# Side-chain changes in a minibinder against NuoE

The target was bacterial NADH-quinone oxidoreductase subunit NuoE.

Target sequence: MVISAETRAAIDAEIAKYPKRRGALLPALHLVQKQTGWISPETAQELAAIFEIHPIEVMEVVTFYNMFYDRPQGRHHVYVCTNLPCSLRGARDLLKEIEQHLGIESGETTPDGRITLGHEECLGACAWAPMLRIGAQYHENLDVETAKRLLDELK

Starting binder sequence: GEEEKIRKLRKKMEEYVKINEKLLKKGKISRRRLKMIKRLHKKFLKDPKYYLWLFEQFEDEVIEERKKQ

Predicted structure:
Amino acid sequence: MVISAETRAAIDAEIAKYPKRRGALLPALHLVQKQTGWISPETAQELAAIFEIHPIEVMEVVTFYNMFYDRPQGRHHVYVCTNLPCSLRGARDLLKEIEQHLGIESGETTPDGRITLGHEECLGACAWAPMLRIGAQYHENLDVETAKRLLDELK
Amino acid sequence: GEEEKIRKLRKKMEEYVKINEKLLKKGKISRRRLKMIKRLHKKFLKDPKYYLWLFEQFEDEVIEERKKQ
């Protein structure tokens, strides 16, 4: 069992809040990802058994929502905002420079397991572009050299 | 081999999408569910080797034992 007893208890508590078990699937996915960093095939199977659905139905949800990961993740999640307004302010050039600096493309993880790079559409942040998010922390009005320095400091 | 497995999975995924499009028209699934199914299908098309590996984890030793029989 990859899902811990603590996480299972939290999932059961979420299920109790809904008239139908299926209503708790999104909260349950958040709890599993908090524990394990991503939704692995093993945890998808365990969730499928809990919710009495096929594992493909779990993966349909996982792949539909941006916040869930269907692949192992690096220790730091780094996202560049690529909304159209951010792209007009140079976010695409920042993403390209970061890809070159890290030696990976968006959607990939550095070979040392340190950084998983992505891009996202973010609400309300485009006035401070170019910007990136590291975990829950936003870094705004970046030039390329500052961005590279921030990423090199991640352990 | 792996390319033949990918070809078979592609056909199954196309059929799965079509079946669920019919179920939507009959009111048996939601538009949201169909959108989720179509998104998974698109992700499979972009990276078929990964999703073949992923789905094979769900059809693990039991299925492989039946195939060996």

All structures and outcomes here were predicted by computer, not measured in an experiment.

## Methionine in place of Leu40

With methionine in place of Leu40, in the binder's second helix, predicted binding was essentially unchanged. Leucine had rested against the target's Ile56, Glu60 and Thr63, and methionine kept the first two while trading Thr63 for Met59. A nonpolar side chain of similar size apparently served equally well. The starting sequence remained the working design.

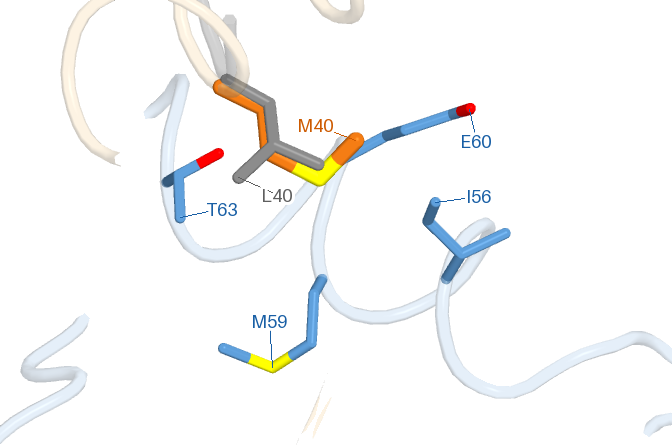
Binder Leu40 (gray) and its methionine replacement (orange), with target Ile56, Met59, Glu60 and Thr63 (blue). The close-ups each come from a single predicted structure, whose polar contacts are dashed; the text follows the consensus of the predictions, so the two can differ.

## Glutamate in place of Leu40

Glutamate in place of the binder's Leu40 had a strongly negative predicted effect. The variant could not be placed reliably on the target, so its contacts were unknown. A negative charge would plausibly be unwelcome between the target's nonpolar Ile56 and acidic Glu60. Leucine stayed.

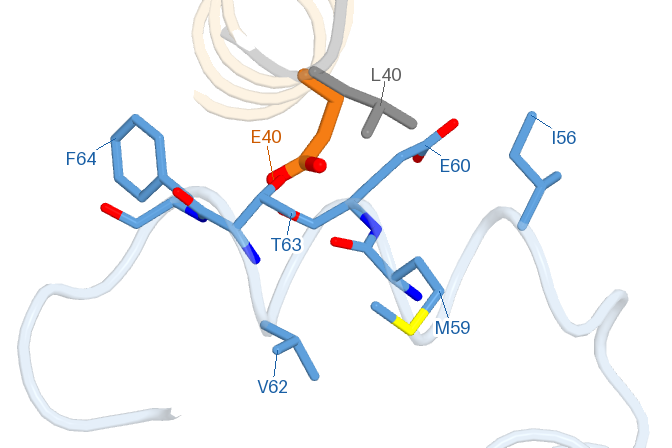
Glutamate at binder position 40, laid onto the earlier pose, with target Ile56, Met59, Glu60 and Thr63.

## Glycine in place of Leu40

Computed binding went down sharply with glycine in place of the binder's Leu40, and the change was dropped. No dependable complex emerged. Glycine has no side chain to cover the target's Ile56, Glu60 and Thr63, and it may also have loosened the helix.

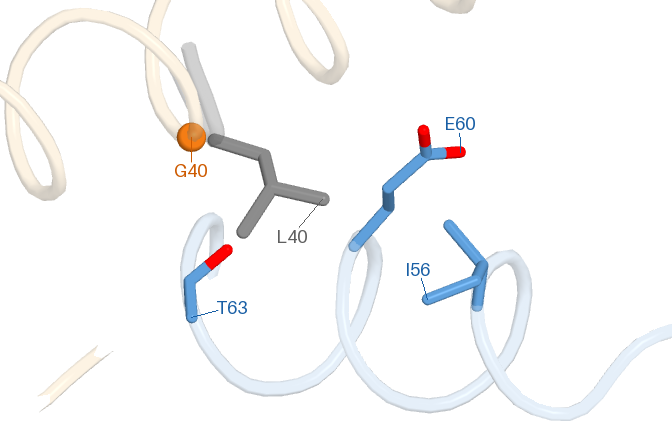
Glycine in place of binder Leu40, with target Ile56, Glu60 and Thr63.

## Lysines in place of Arg33 and Tyr50

Predicted binding was improved by lysines in place of Arg33 and Tyr50, in the binder's second and third helices. Arg33 had formed salt bridges with the target's Glu57 and Glu60. Lysine kept only the latter and still lay near the target's positively charged Arg22.

Tyr50 had touched the target's Asp70 and Arg71 and hydrogen-bonded to the Asp70 backbone. Lys50 formed a salt bridge with that aspartate, as did the binder's Lys43. Better charge pairing there may have helped, but neither change was tested alone. Both entered the working design.

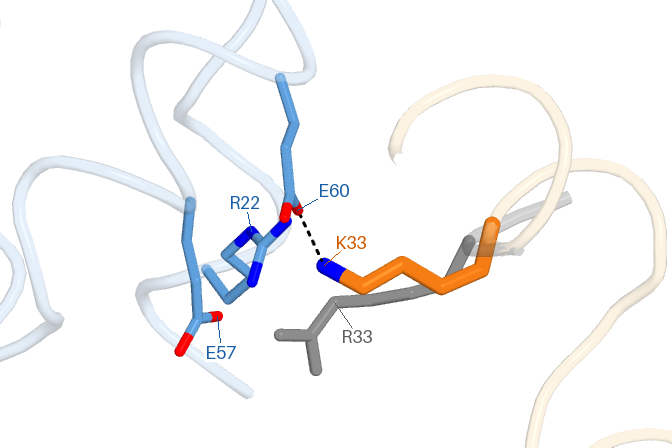
Lysine in place of binder Arg33, with target Arg22, Glu57 and Glu60.

## Tryptophan in place of Leu40

Tryptophan in place of the binder's Leu40 was expected to reduce affinity. In the working design, leucine touched the target's Ile56, Met59, Glu60 and Thr63. Tryptophan lay against Glu60 and Phe64 and hydrogen-bonded to Thr63, with the binder docked differently. The large ring probably did not fit the original space, and leucine was retained.

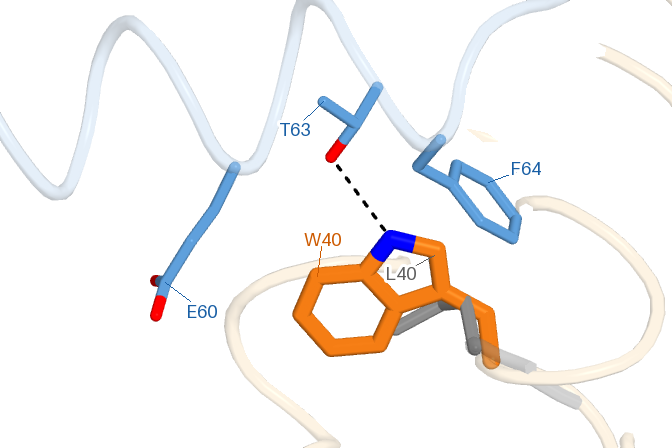
Tryptophan at binder position 40, with target Glu60, Thr63 and Phe64 and the old binder laid onto the new pose.

## Tyrosine in place of Phe58

Tyrosine in place of Phe58, in the binder's third helix, had a positive predicted effect. Phenylalanine touched only the target's Ile56 in the working design. Tyrosine preserved that contact, reached the target's Pro55 and hydrogen-bonded to its Gln45. Adding a hydroxyl while keeping the ring seemed to suit this partly polar surface, although contacts elsewhere also shifted. Tyr58 was carried forward.

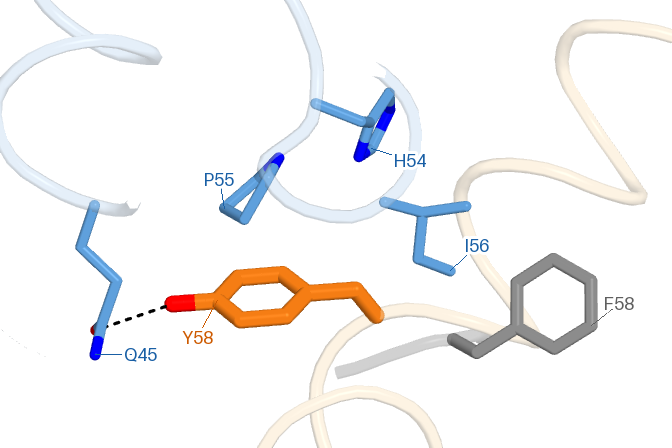
Tyrosine in place of binder Phe58, with target Gln45, His54, Pro55 and Ile56.

## Phenylalanine in place of Leu54

With phenylalanine in place of Leu54, in the binder's third helix, predicted binding was greatly reduced. Leucine had nestled against the target's Pro55, Ile56 and Met59, whereas the variant had no convincing docked position. Both residues are hydrophobic, so the ring's size or shape was the likelier problem. Leu54 stayed.

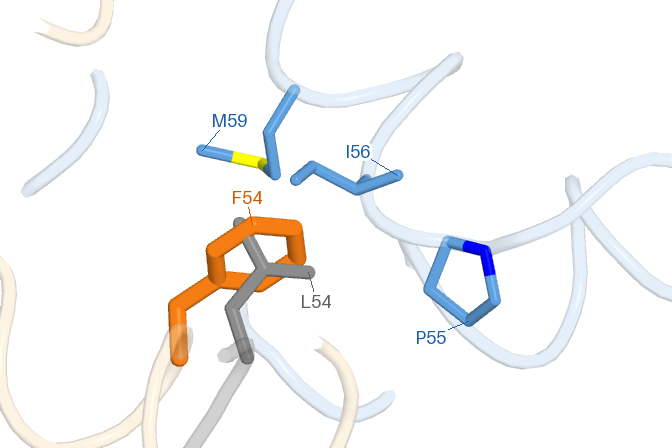
Phenylalanine in place of binder Leu54, with target Pro55, Ile56 and Met59.

## Tryptophan in place of Ile37

Computed binding went down steeply with tryptophan in place of Ile37, in the binder's second helix. Isoleucine had leaned on the target's Glu60, but tryptophan only grazed that residue and Ile56. The binder shifted, perhaps to accommodate the bulk, and its Tyr16 and Tyr58 lost their respective hydrogen bonds to the target's Glu60 and Gln45. The change was discarded.

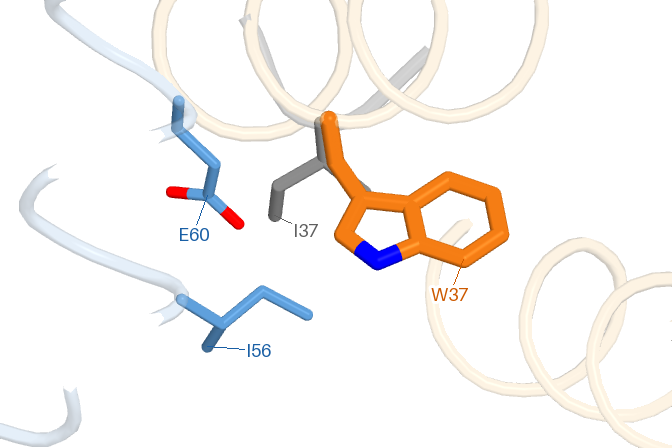
Tryptophan in place of binder Ile37, with target Ile56 and Glu60.

## Tyrosine in place of Leu54, arginine in place of Glu65

Tyrosine in place of Leu54 and arginine in place of Glu65, both in the binder's third helix, had a strongly negative predicted effect. No reliable arrangement was found, and neither was kept. Arginine might have relieved repulsion between the binder's Glu65 and the target's Glu57, but it also replaced a hydrogen-bond partner of the target's His54. Tyrosine may have fitted poorly, as phenylalanine seemed to.

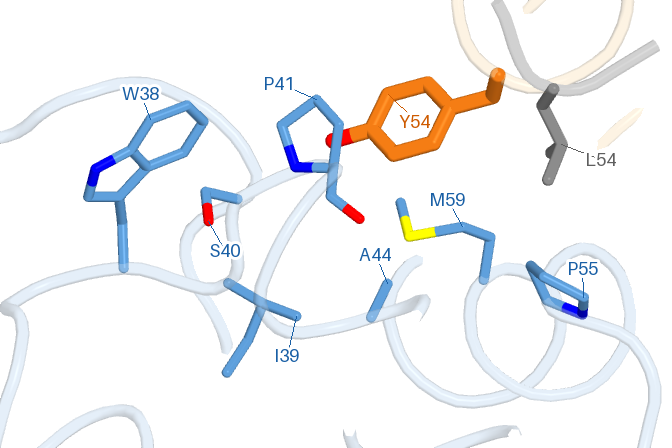
Tyrosine in place of binder Leu54, with target Pro41, Ala44, Pro55 and Met59.

## Phenylalanine in place of Met36

Phenylalanine in place of Met36, in the binder's second helix, was expected to reduce affinity greatly. Like methionine, it touched the target's Glu60, Phe64 and Tyr65, and it added Val61. The binder's Arg66 lost a salt bridge to the target's Glu57, but the contacts did not readily explain so large a drop. Methionine was retained.

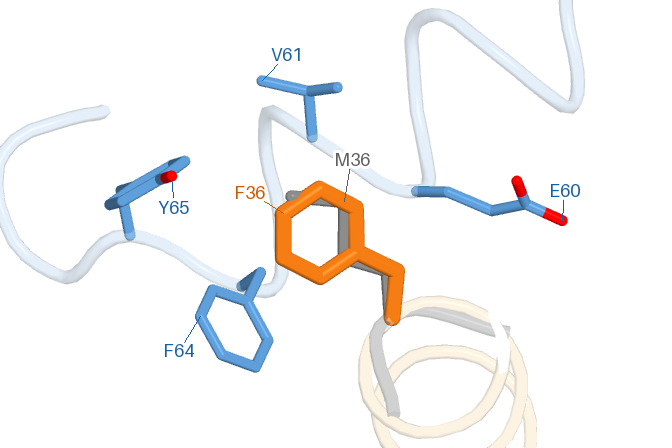
Phenylalanine in place of binder Met36, with target Glu60, Val61, Phe64 and Tyr65.

## Aspartate in place of Glu61

Predicted binding was reduced by aspartate in place of Glu61, in the binder's third helix. Glutamate had lain against the target's His54, which the shorter aspartate scarcely reached. The hydrogen bond from binder Tyr58 to target Gln45 also disappeared. Because the charge was the same, length probably mattered. Glu61 stayed.

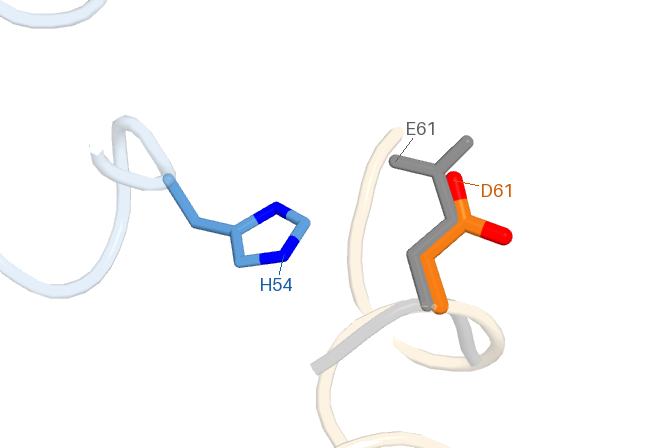
Aspartate in place of binder Glu61, with target His54.

## Isoleucine in place of Trp53

Isoleucine in place of Trp53, in the binder's third helix, sent computed binding far down. Tryptophan had spanned the target's Pro41, Gln45 and Met59, and without it the binder's placement was uncertain. A smaller, branched side chain presumably could not cover the same surface. The working design kept Trp53.

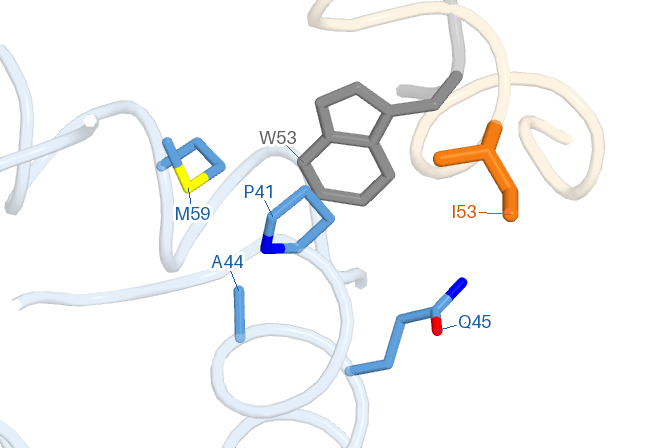
Isoleucine in place of binder Trp53, with target Pro41, Ala44, Gln45 and Met59.

## Arginine in place of Tyr16

The predicted effect of arginine in place of Tyr16, in the binder's first helix, was roughly neutral. Tyrosine's hydrogen bond to the target's Glu60 gave way to a salt bridge with the same residue. One polar link apparently stood in for another without any advantage, and tyrosine remained.

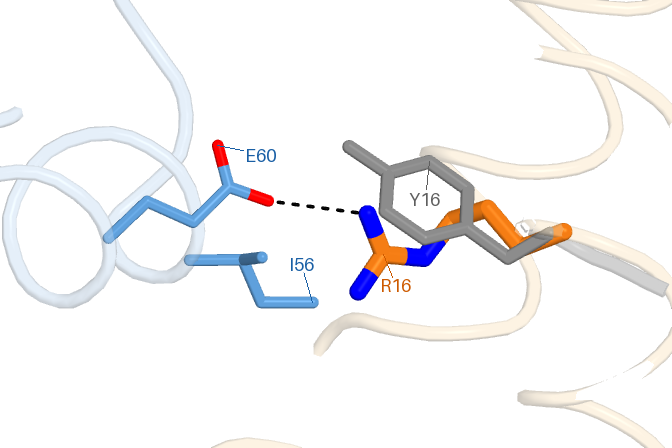
Arginine in place of binder Tyr16, with target Ile56 and Glu60.

## Tryptophan in place of Arg32, arginine in place of Tyr58

Together, tryptophan in place of the binder's Arg32 and arginine in place of its Tyr58 had a negative predicted effect. Position 32, in the second helix, exchanged a hydrogen bond to the target's Tyr65 for contact with its Phe64. Arg58 made a backbone hydrogen bond with the target's His54 but lacked tyrosine's links to Gln45, Pro55 and Ile56. Either change could have been responsible, and neither was adopted.

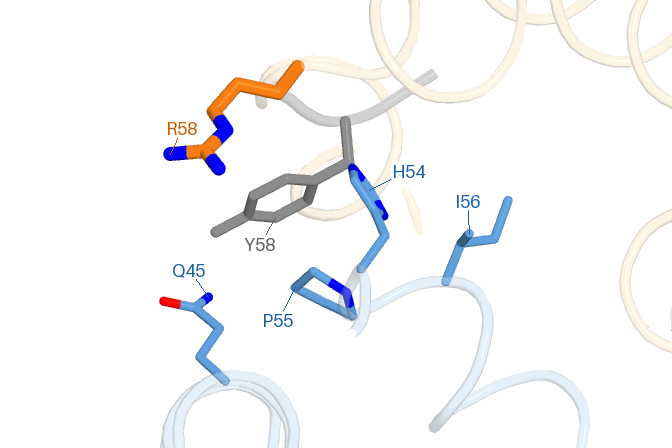
Arginine in place of binder Tyr58, with target Gln45, His54, Pro55 and Ile56.

## Glycine in place of Phe55, tryptophan in place of Tyr58

Glycine in place of the binder's Phe55, with tryptophan in place of its Tyr58, was expected to reduce affinity severely. Both original rings had touched the target's Ile56, and the variant gave no trustworthy complex. Glycine may have removed packing and weakened the third helix, while tryptophan may have crowded its neighbors. The pair was dropped.

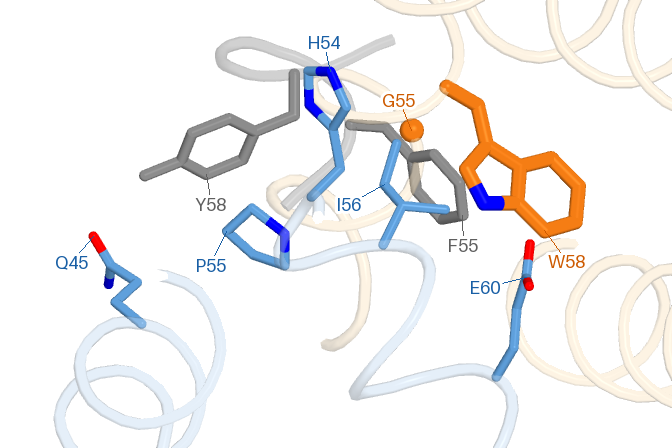
Binder Gly55 and Trp58, laid onto the earlier pose, with target Gln45, His54, Pro55, Ile56 and Glu60.

## Lysine in place of Trp53, serine in place of Leu54

Predicted binding was greatly reduced with lysine in place of the binder's Trp53 and serine in place of its Leu54. The original pair had covered a largely nonpolar patch that included the target's Pro41, Pro55, Ile56 and Met59. Polar replacements probably suited it poorly, though the modelled complex was too uncertain to show how. Neither was kept.

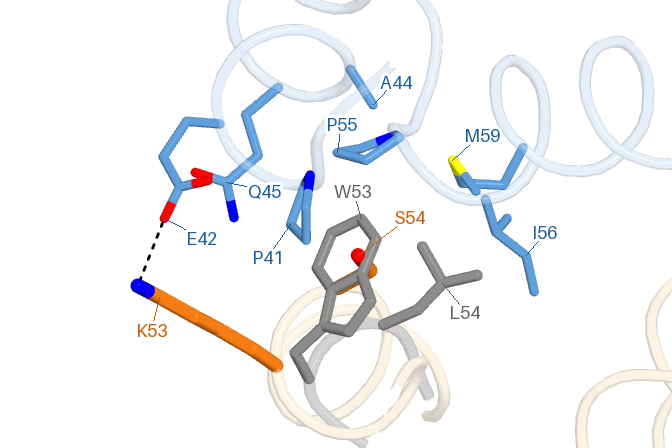
Lysine and serine at binder positions 53 and 54, with target Pro41, Gln45, Pro55, Ile56 and Met59.

## Alanine in place of Ile37, phenylalanine in place of Leu54

Computed binding went down sharply with alanine in place of the binder's Ile37 and phenylalanine in place of its Leu54. The variant lacked a credible docked position and was set aside. Phenylalanine alone had already caused a large predicted loss, and trimming the side chain beside the target's Glu60 did not rescue it.

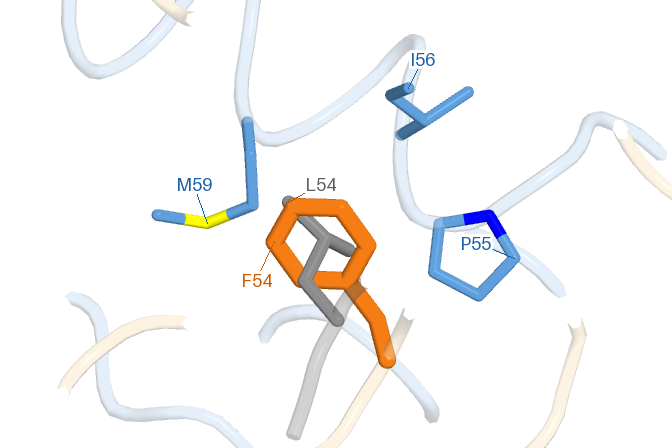
Phenylalanine at binder position 54, with target Pro55, Ile56 and Met59.

## Leucine in place of Glu59

Leucine in place of Glu59, in the binder's third helix, was expected to enhance affinity. Glutamate had only brushed the target's Ile56, whereas leucine settled against it. Replacing a charge with hydrocarbon probably extended the nonpolar cover already provided by the binder's Leu54, Phe55, Tyr58 and Val62. Leu59 joined the working design.

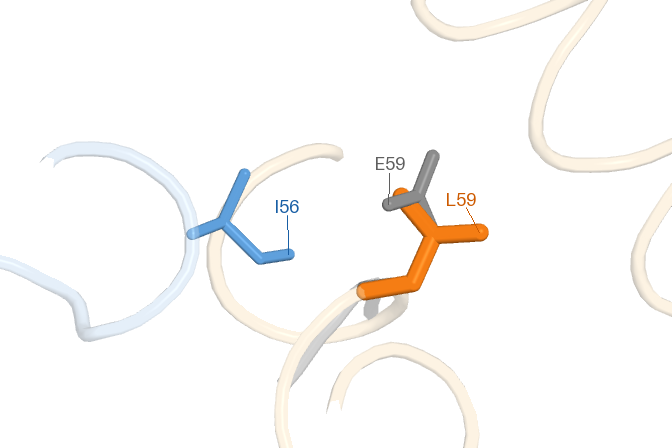
Leucine in place of binder Glu59, with target Ile56.

## Leucine in place of Arg32, isoleucine in place of Leu59

Leucine in place of the binder's Arg32 and isoleucine in place of its Leu59 left predicted binding about unchanged. Leu32 gave up the hydrogen bond to the target's Tyr65 and touched its Phe64, while Ile59 maintained contact with the target's Ile56. The changes may have been individually neutral or may have offset each other. Neither was carried forward.

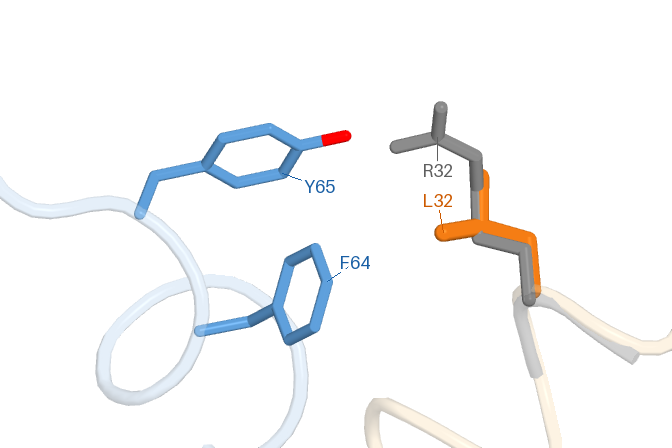
Leucine in place of binder Arg32, with target Phe64 and Tyr65.

## The design with Lys33, Lys50, Tyr58 and Leu59

The best design overall carried lysines in place of Arg33 and Tyr50, tyrosine in place of Phe58 and leucine in place of Glu59. Its predicted binding was greatly improved over the start, and its interface was modelled with confidence.

Final binder sequence: GEEEKIRKLRKKMEEYVKINEKLLKKGKISRRKLKMIKRLHKKFLKDPKKYLWLFEQYLDEVIEERKKQ

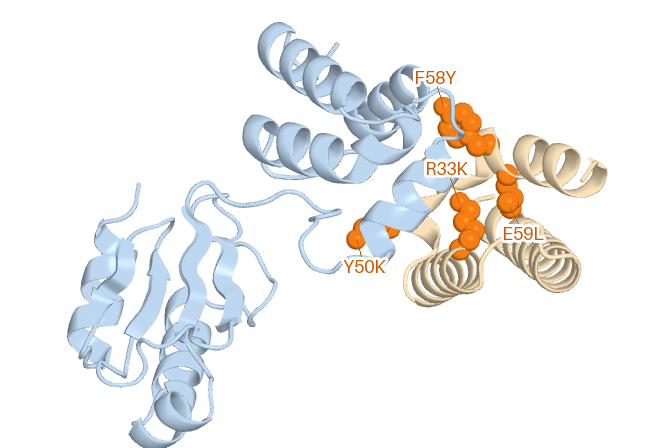
The final complex, with the target pale blue, the binder pale orange and the changed side chains as orange spheres.

## What the predictions favored against NuoE

The predictions favored closely fitted nonpolar cover over the target's Pro41, Pro55, Ile56 and Met59. The binder's third helix supplied it through a broad tryptophan at 53, leucine at 54, phenylalanine at 55 and an aliphatic residue at 59, while tyrosine at 58 added a hydrogen bond to the target's Gln45. On the binder's second helix, medium-sized nonpolar side chains fared best beside the target's Glu60: methionine at 36, isoleucine at 37, and leucine or methionine at 40.

Around this core, the preferred design set Lys33 against the target's Glu57 and Glu60, and Lys50 against its Asp70. Binder position 16 accepted tyrosine or arginine, and position 61 did better with glutamate's longer reach toward the target's His54.

The predictions argued against aromatic replacements at binder positions 36, 37, 40 and 54, and against shrinking or charging the core, particularly at 40 and 53.